# Tuning a nanobody against a polyhydroxyalkanoic acid system protein

The target is a polyhydroxyalkanoic acid system protein from Caulobacteraceae. Its binding site is mostly helical, with neighboring loops, and mixes methionine, leucine and isoleucine with glutamines and positively charged side chains.

Target sequence: MSKPITITIPHKLGAAEARRRIESGFAQLASQIPGGSADQVQQTWNGDTLTFSAVAMGQTISGTLDVLGDLVKLDIVLPGMLGMIAGKIRDQLQKRGQLLLENK

The binder is a nanobody of 126 residues, with three binding loops called CDR1, CDR2 and CDR3.

Starting sequence: EVQLVESGGGVVQPGGSLRLSCAASGFTFDDYYDYWYRQAAGIERELIASISDDGDTQYVDSVKGRFTISRDNSENTMYLQMNSLRAEDTGLYYCARLEIDTNINTPEFLFLKVYWGQGTLVTVSS

Predicted starting complex, target first:
Amino acid sequence: MSKPITITIPHKLGAAEARRRIESGFAQLASQIPGGSADQVQQTWNGDTLTFSAVAMGQTISGTLDVLGDLVKLDIVLPGMLGMIAGKIRDQLQKRGQLLLENK
Amino acid sequence: EVQLVESGGGVVQPGGSLRLSCAASGFTFDDYYDYWYRQAAGIERELIASISDDGDTQYVDSVKGRFTISRDNSENTMYLQMNSLRAEDTGLYYCARLEIDTNINTPEFLFLKVYWGQGTLVTVSS
């Protein structure tokens, strides 16, 4: 039922700038969780690793995001009914993450 | 205007059947997934059935074998056939649609959109 996703996004920003962009993007996402509430979003940074969870459509999404100097690795576990669309979610996260981490 | 409208609820005896409908309008994306939820008094909404864009279905154990979700894409309508109804099936039934926005013109992570209907009441009374 649950489906894990791993996404790896190379970048040339360095860890500090990549982390700043990720924090901004995650805050934006957390404010508008589909089928959920902003109160049900948790995030904790331990060094350059983000651990997160959120409730969407009555189900818990959880994962970790590791920020390295040239790479961001995102591991997500999609629950039950969201597992049906895991491939499409992976594709969208890959594309949007690449855009977020481009040097502009 | 995006809209989901449920119908078909009513009062039925235990062991009876009902067919719920969910008419969808105003949607522009091709990638959507449809769901039925139910809510008994004092309880949070419970996901009970889903149907993917490819027609694959899933059910929670409490309804498996009794309820069937289906969709008629030509009529833009989703259904829930409910058989062998029990008193614990009483509640307000909602349809929901999850859409995936594949347009990446803005670099955001808000690519999942969910829509809810208003609900239709099902009462199973013995």

Every structure here, and every gain, loss or tie, is computed rather than measured. Each round edits the reference, meaning the best design so far. Residues are numbered sequentially along each chain, not by an antibody scheme.

## Round 1: L98->W

Binder L98, in CDR3, rests against target M57 and I85. With L98->W in place, the binder is predicted to underperform the reference by a wide margin. The variant cannot be placed reliably on the target, but a plausible reason is that tryptophan is too bulky for the space leucine fills. The starting design remains the reference.

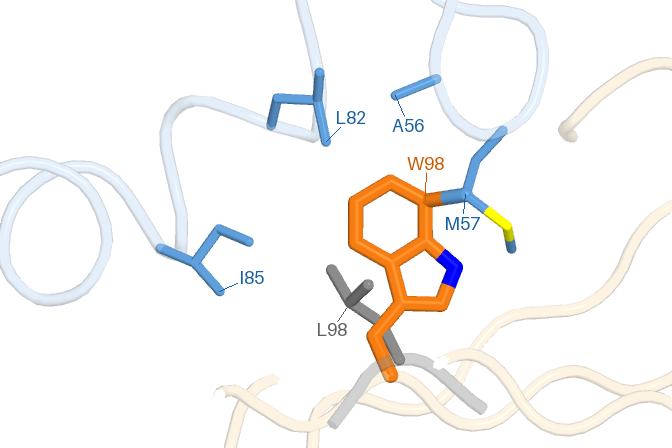
L98->W is shown with target A56, M57, L82 and I85, with the old side chain gray, the new one orange and target residues blue. Throughout, dashed lines are the polar contacts of just the one model drawn; the text counts only contacts that most of the models share.

## Round 2: Q58->E

In CDR2, binder Q58 lies against target M81. The computed verdict on Q58->E is essentially unchanged binding. Glutamate keeps the same contact, probably because it is so close to glutamine in shape. The edit is not carried forward.

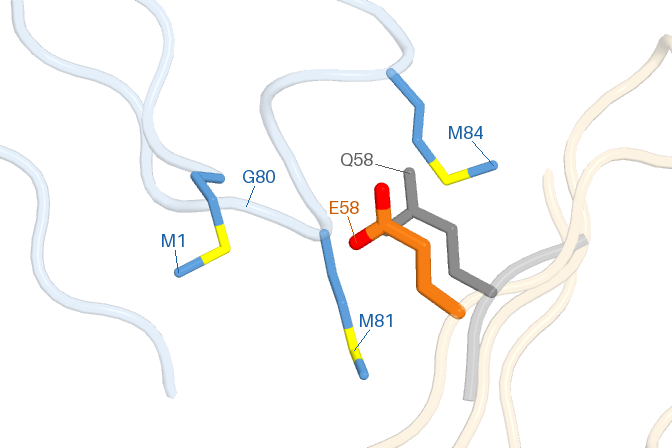
Q58->E is shown with target M1, G80, M81 and M84.

## Round 3: Y35->E + E108->T

Binder Y35, in CDR1, contacts target M57 and M81, while E108 in CDR3 hydrogen-bonds through its backbone to target R96. The Y35->E + E108->T variant roughly keeps its predicted affinity, and the reference stands.

T108 retains the bond, which needs no particular side chain. E35 only grazes target M81, and binder L112 leaves target I89. New contacts may compensate: the backbone of binder T106 bonds to target R96, and binder W116 meets target M81.

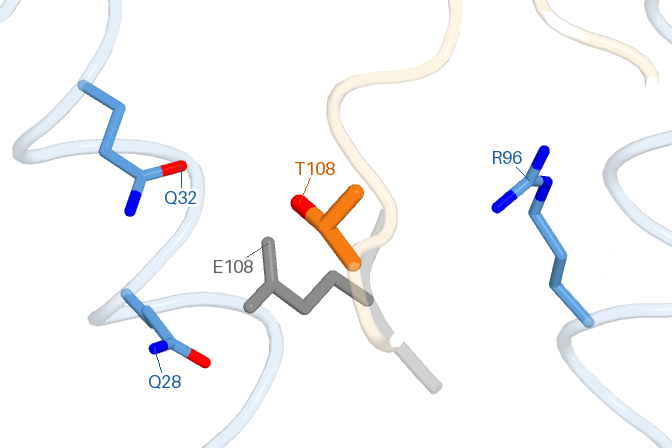
E108->T is shown with target Q28, Q32 and R96.

## Round 4: Q58->A + I100->L + T102->D

Binder Q58 touches target M81. In CDR3, I100 lies against target I85 and K88, and T102 against target Q92. Once Q58->A + I100->L + T102->D is introduced, the binder is expected to hold the target more loosely. The modelled complex is too uncertain to show new contacts or single out an edit, and all three are dropped.

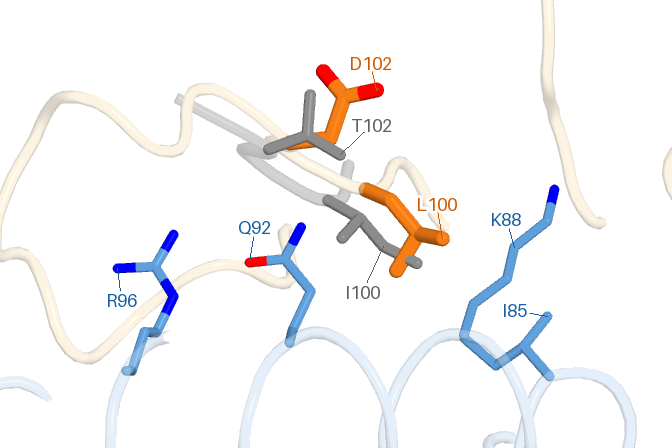
I100->L + T102->D is shown with target I85, K88, Q92 and R96.

## Round 5: P107->L + L112->F

Within CDR3, P107 has no consistent target contact, whereas L112 leans on target I89. In the prediction, P107->L + L112->F disfavors complex formation. No dependable binding geometry emerges. Losing proline could loosen the loop, or phenylalanine could crowd the target helix. Neither edit is kept.

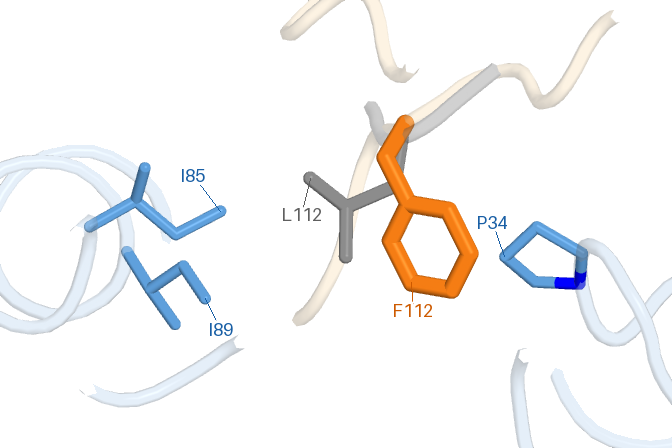
L112->F is shown with target P34, I85 and I89, with the variant laid onto the reference pose.

## Round 6: I100->R + I104->W

Binder I100 contacts target I85 and K88, and I104, further along CDR3, contacts target R96 and L99. With I100->R + I104->W in place, the modelled binder appears to bind less well than the reference, which stays. Its placement is unresolved. Arginine may be repelled by target K88, and tryptophan may be hard to accommodate, but the two effects cannot be separated.

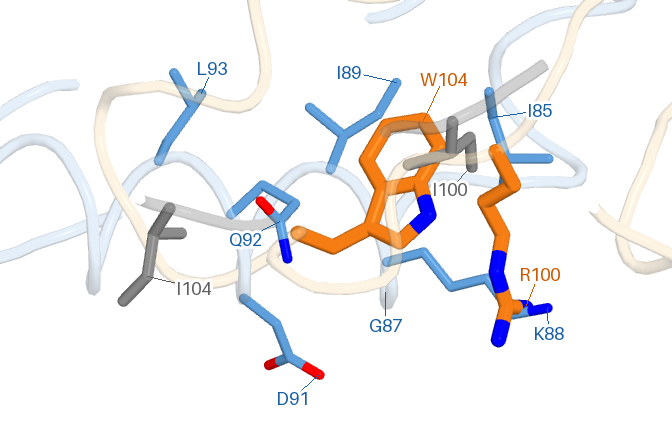
I100->R + I104->W is laid onto the reference pose beside target I85, K88, I89, D91, Q92 and L93.

## Round 7: Y35->L + L112->D

Both binder residues face nonpolar groups: Y35 meets target M57 and M81, and L112 meets target I89. The computed verdict on Y35->L + L112->D is sharply reduced binding, so the pair is set aside. There is no trustworthy structure to inspect. Burying aspartate against isoleucine would be costly, though the change at position 35 may also contribute.

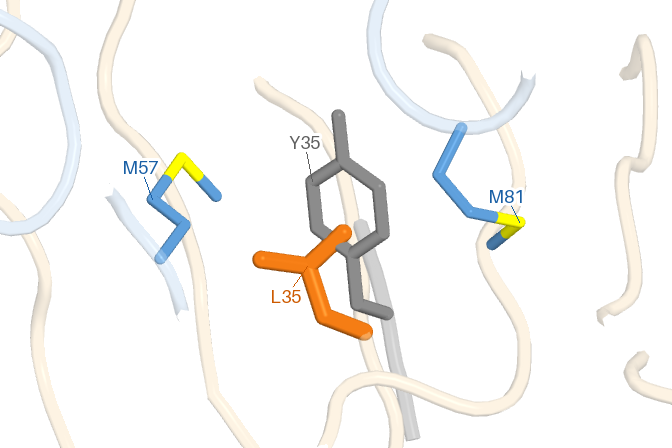
Y35->L is shown with target M57 and M81.

## Round 8: Y35->F

This edit removes only the hydroxyl from binder Y35, which sits against target M57 and M81. The Y35->F variant gains predicted affinity and becomes the reference.

F35 now contacts target M57, L82 and M84. Elsewhere, binder T106 gains a backbone hydrogen bond to target R96, and binder F111 loses target I89. A ring without a polar tip probably settles more easily into this greasy patch. The ring is not indispensable, however, since glutamate is tolerated in the paired edit of round 3.

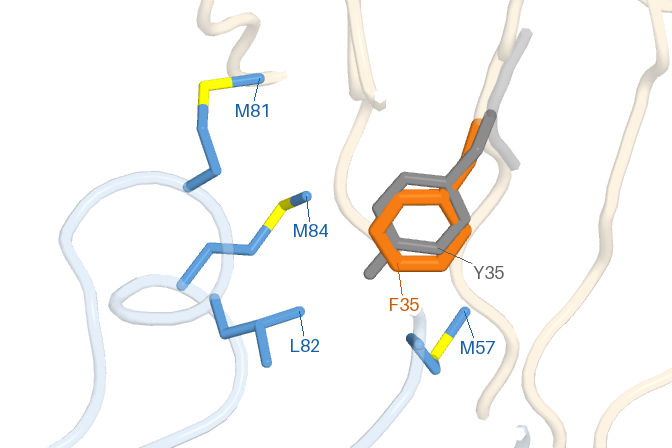
Y35->F is shown with target M57, M81, L82 and M84.

## Round 9: F35->Y + T102->D + E108->Y

Binder F35 contacts target M57, L82 and M84, T102 touches target Q92, and the E108 backbone bonds to target R96. Once F35->Y + T102->D + E108->Y is applied, the binder is predicted to bind far more loosely, and the reference is retained.

The new contacts look attractive and do not explain so large a loss. D102 hydrogen-bonds to target Q92 and forms a salt bridge with target K95, while Y108 trades the backbone bond for contact with target G25, Q28 and L100. Y35 keeps only target M57, and undoing round 8 probably accounts for part of the drop.

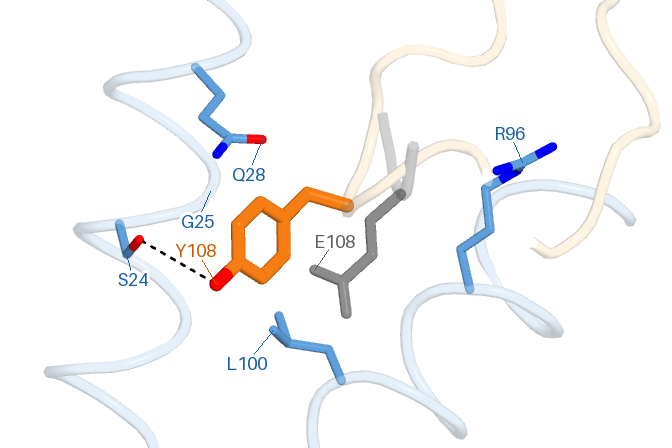
E108->Y is shown with target S24, G25, Q28, R96 and L100.

## Round 10: D31->E + T102->V + F111->Y

Binder D31, in CDR1, forms a salt bridge with target K88. In CDR3, T102 touches target Q92, and F111 lies against target Q92, L93 and R96. D31->E + T102->V + F111->Y is predicted to strongly disfavor complex formation and is not kept.

E31 preserves the salt bridge, but V102 only brushes target Q92 and Y111 finds no lasting contact. The whole binder shifts, and its framework residue Y37 loses a hydrogen bond to the backbone of target M57. The added hydroxyl at 111 is one suspect, though it is not tested alone.

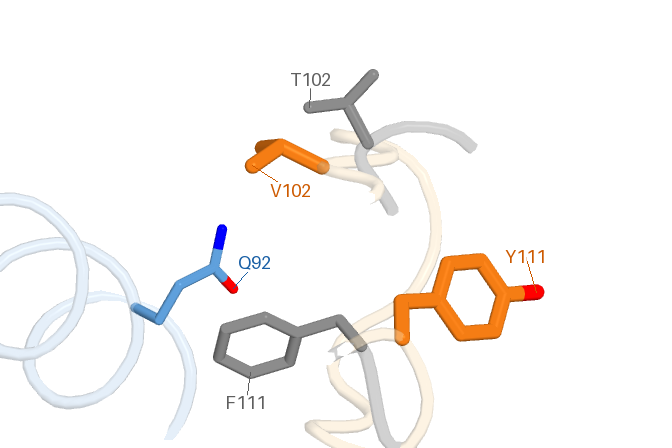
T102->V + F111->Y is shown with target Q92, with the reference binder laid onto the new pose.

## Round 11: I104->M

In the current reference, binder I104 rests on target K95 and L99. With I104->M in place, the binder appears to match the reference in predicted affinity. Methionine keeps both contacts and adds target R96, while binder Q58 gains target M84 and binder F109 loses target L100. One nonpolar chain seems to serve about as well as the other, and the reference is unchanged.

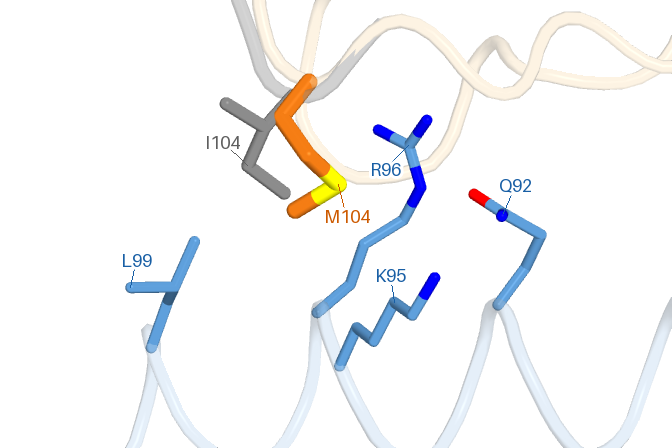
I104->M is shown with target Q92, K95, R96 and L99.

## Round 12: N103->S + F109->R

In CDR3, the N103 backbone bonds to target R96, and F109 spreads across target G25, L29, L93, R96 and L100. The computed verdict on N103->S + F109->R is little change in binding, so the reference stays.

S103 keeps the bond, but R109 merely skims target R96. Binder T102 and E108 also lose contacts, while binder F111 regains target I89. The contacts do not readily explain the tie, which suggests that a residue with many neighbors can still be replaceable.

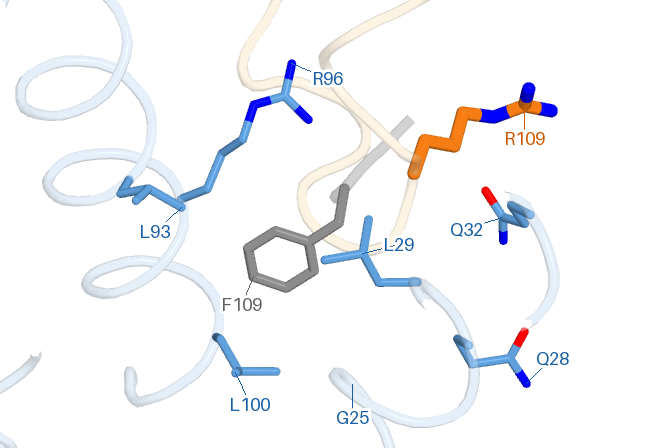
F109->R is shown with target G25, Q28, L29, Q32, L93, R96 and L100.

## Round 13: Q58->E + I104->T

Binder Q58 now makes only glancing contact with target G80, M81 and M84, while I104 rests on target K95 and L99. The Q58->E + I104->T variant gains predicted affinity and becomes the reference.

E58 settles against target M84, and T104 lightly touches target K95 and R96. Binder S50 gains a hydrogen bond to the backbone of target M81. CDR3 contacts also change: the T102 backbone bonds to target K95 and P107 meets target L99, while N103 and T106 give up their bonds to target R96. The benefit may come from this resettling. Q58->E alone is neutral in round 2, but on a different reference, so neither edit can take sole credit.

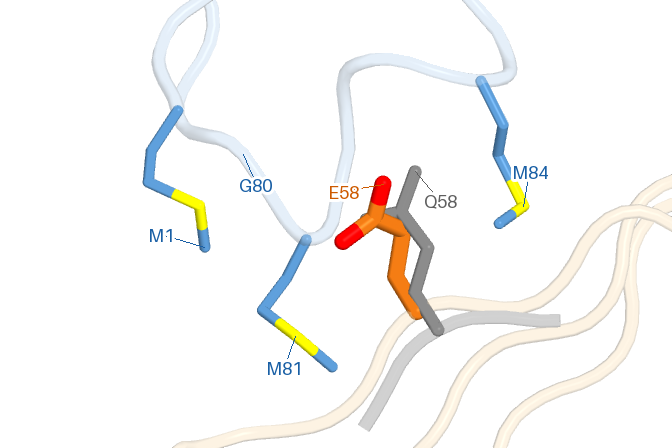
Q58->E is shown with target M1, G80, M81 and M84.

## Round 14: F111->D

The ring of binder F111 lies on the target helix at Q92, L93 and R96. Once F111->D is made, the binder is expected to bind more loosely, so phenylalanine stays. Aspartate makes no stable contact, and binder D101 and T102 lose their backbone bonds to target R96 and K95, respectively. The ring probably both covers nonpolar surface and steadies CDR3.

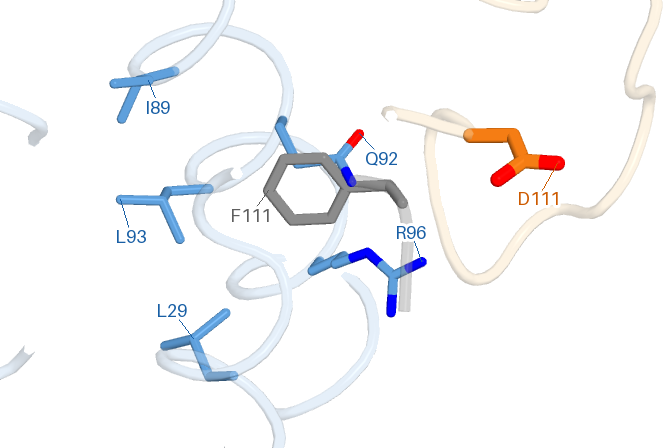
F111->D is shown with target L29, I89, Q92, L93 and R96.

## Round 15: D56->N

Binder D56, in CDR2, only just reaches target M84. D56->N is predicted to leave complex formation largely unaffected. Asparagine is just as peripheral, which may be why removing the charge matters little, although binder S50 loses its bond to target M81. The reference keeps D56.

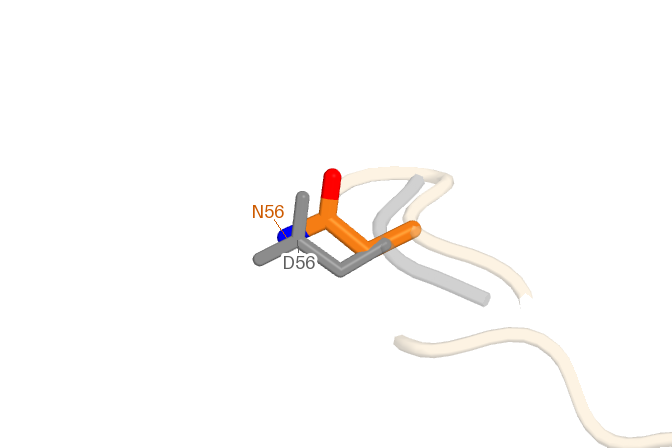
D56->N is shown, with no target residue near enough to draw.

## Round 16: F111->Q

Here a neutral, polar side chain replaces the binder ring that contacts target Q92, L93 and R96. With F111->Q in place, the binder is predicted to underperform the reference, and the edit is dropped. Glutamine only grazes target Q92 and R96, and the same CDR3 backbone bonds vanish as in round 14. This points to loss of the ring, more than added charge, as the shared problem.

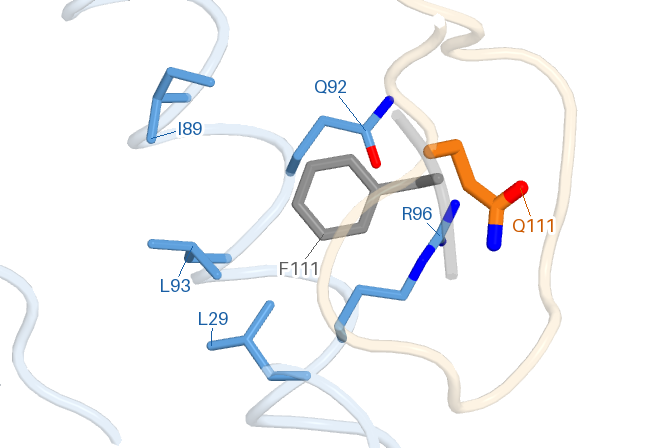
F111->Q is shown with target L29, I89, Q92, L93 and R96.

## Round 17: Y33->F + E108->R + L110->N

Binder Y33, in CDR1, contacts target M84 and I85. In CDR3, the E108 backbone bonds to target R96, and L110 lies against target Q28 and Q32. The computed verdict on Y33->F + E108->R + L110->N is improved binding, and all three edits are carried forward.

F33 keeps its contacts and adds target K88, R108 retains the backbone bond, and N110 only skirts the two target glutamines. Binder I100, T104 and F109 pick up target K88, R96 and G25, respectively, while binder T102 loses its bond to target K95. Removing a hydroxyl beside nonpolar residues may help as it seems to in round 8, but no edit is isolated here.

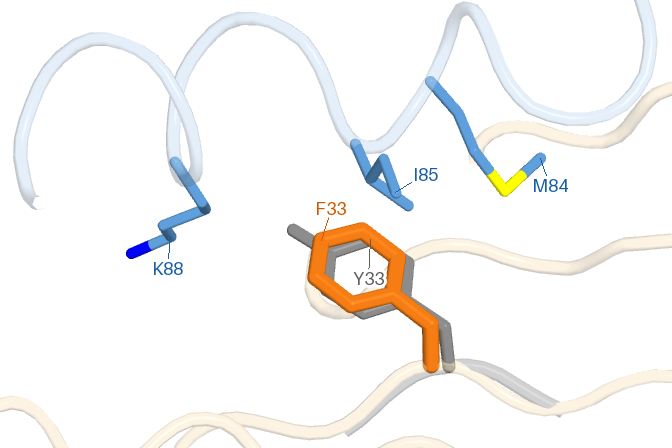
Y33->F is shown with target M84, I85 and K88.

## The resulting design

The best design is that of round 17, which differs from the start by Y33->F + Y35->F + Q58->E + I104->T + E108->R + L110->N. Its predicted binding is far better than the start's, with moderate confidence in the modelled interface.

Final sequence: EVQLVESGGGVVQPGGSLRLSCAASGFTFDDYFDFWYRQAAGIERELIASISDDGDTEYVDSVKGRFTISRDNSENTMYLQMNSLRAEDTGLYYCARLEIDTNTNTPRFNFLKVYWGQGTLVTVSS

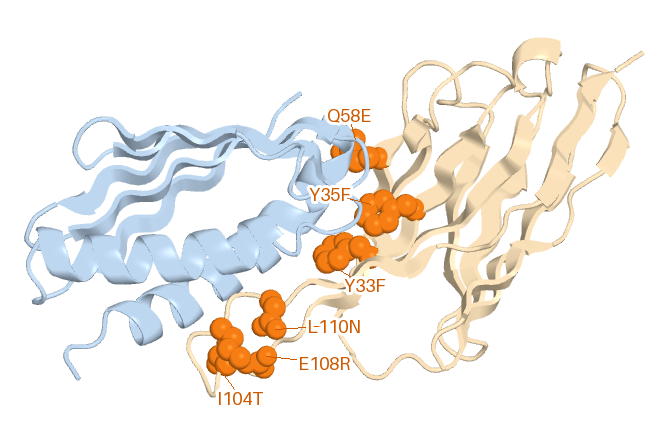
The final complex is shown with the target pale blue, the binder pale orange and side chains that differ from the start as orange spheres.

## What this target wants from a binder

The predictions favor nonpolar side chains of fitting size over the target patch formed by M57, L82, M84 and I85. On the binder, that means phenylalanine at 35, probably also at 33, and leucine rather than tryptophan at 98. They also favor binder F111 against target Q92, L93 and R96, where aspartate and glutamine each weaken predicted binding.

Polar contacts surround these anchors in the final model. Binder D31 and D53 pair with target K88, binder Y37 and S50 bond to the target backbone, and the CDR3 backbone holds target R96. Binder positions 56, 58, 104 and 108 accept some variety, as does 109 in one paired edit.

The predictions argue against extra bulk at binder position 98 and polar groups at 111. They also suggest keeping binder I100, T102 and L112, since every variant that alters them fares worse, although always alongside other edits.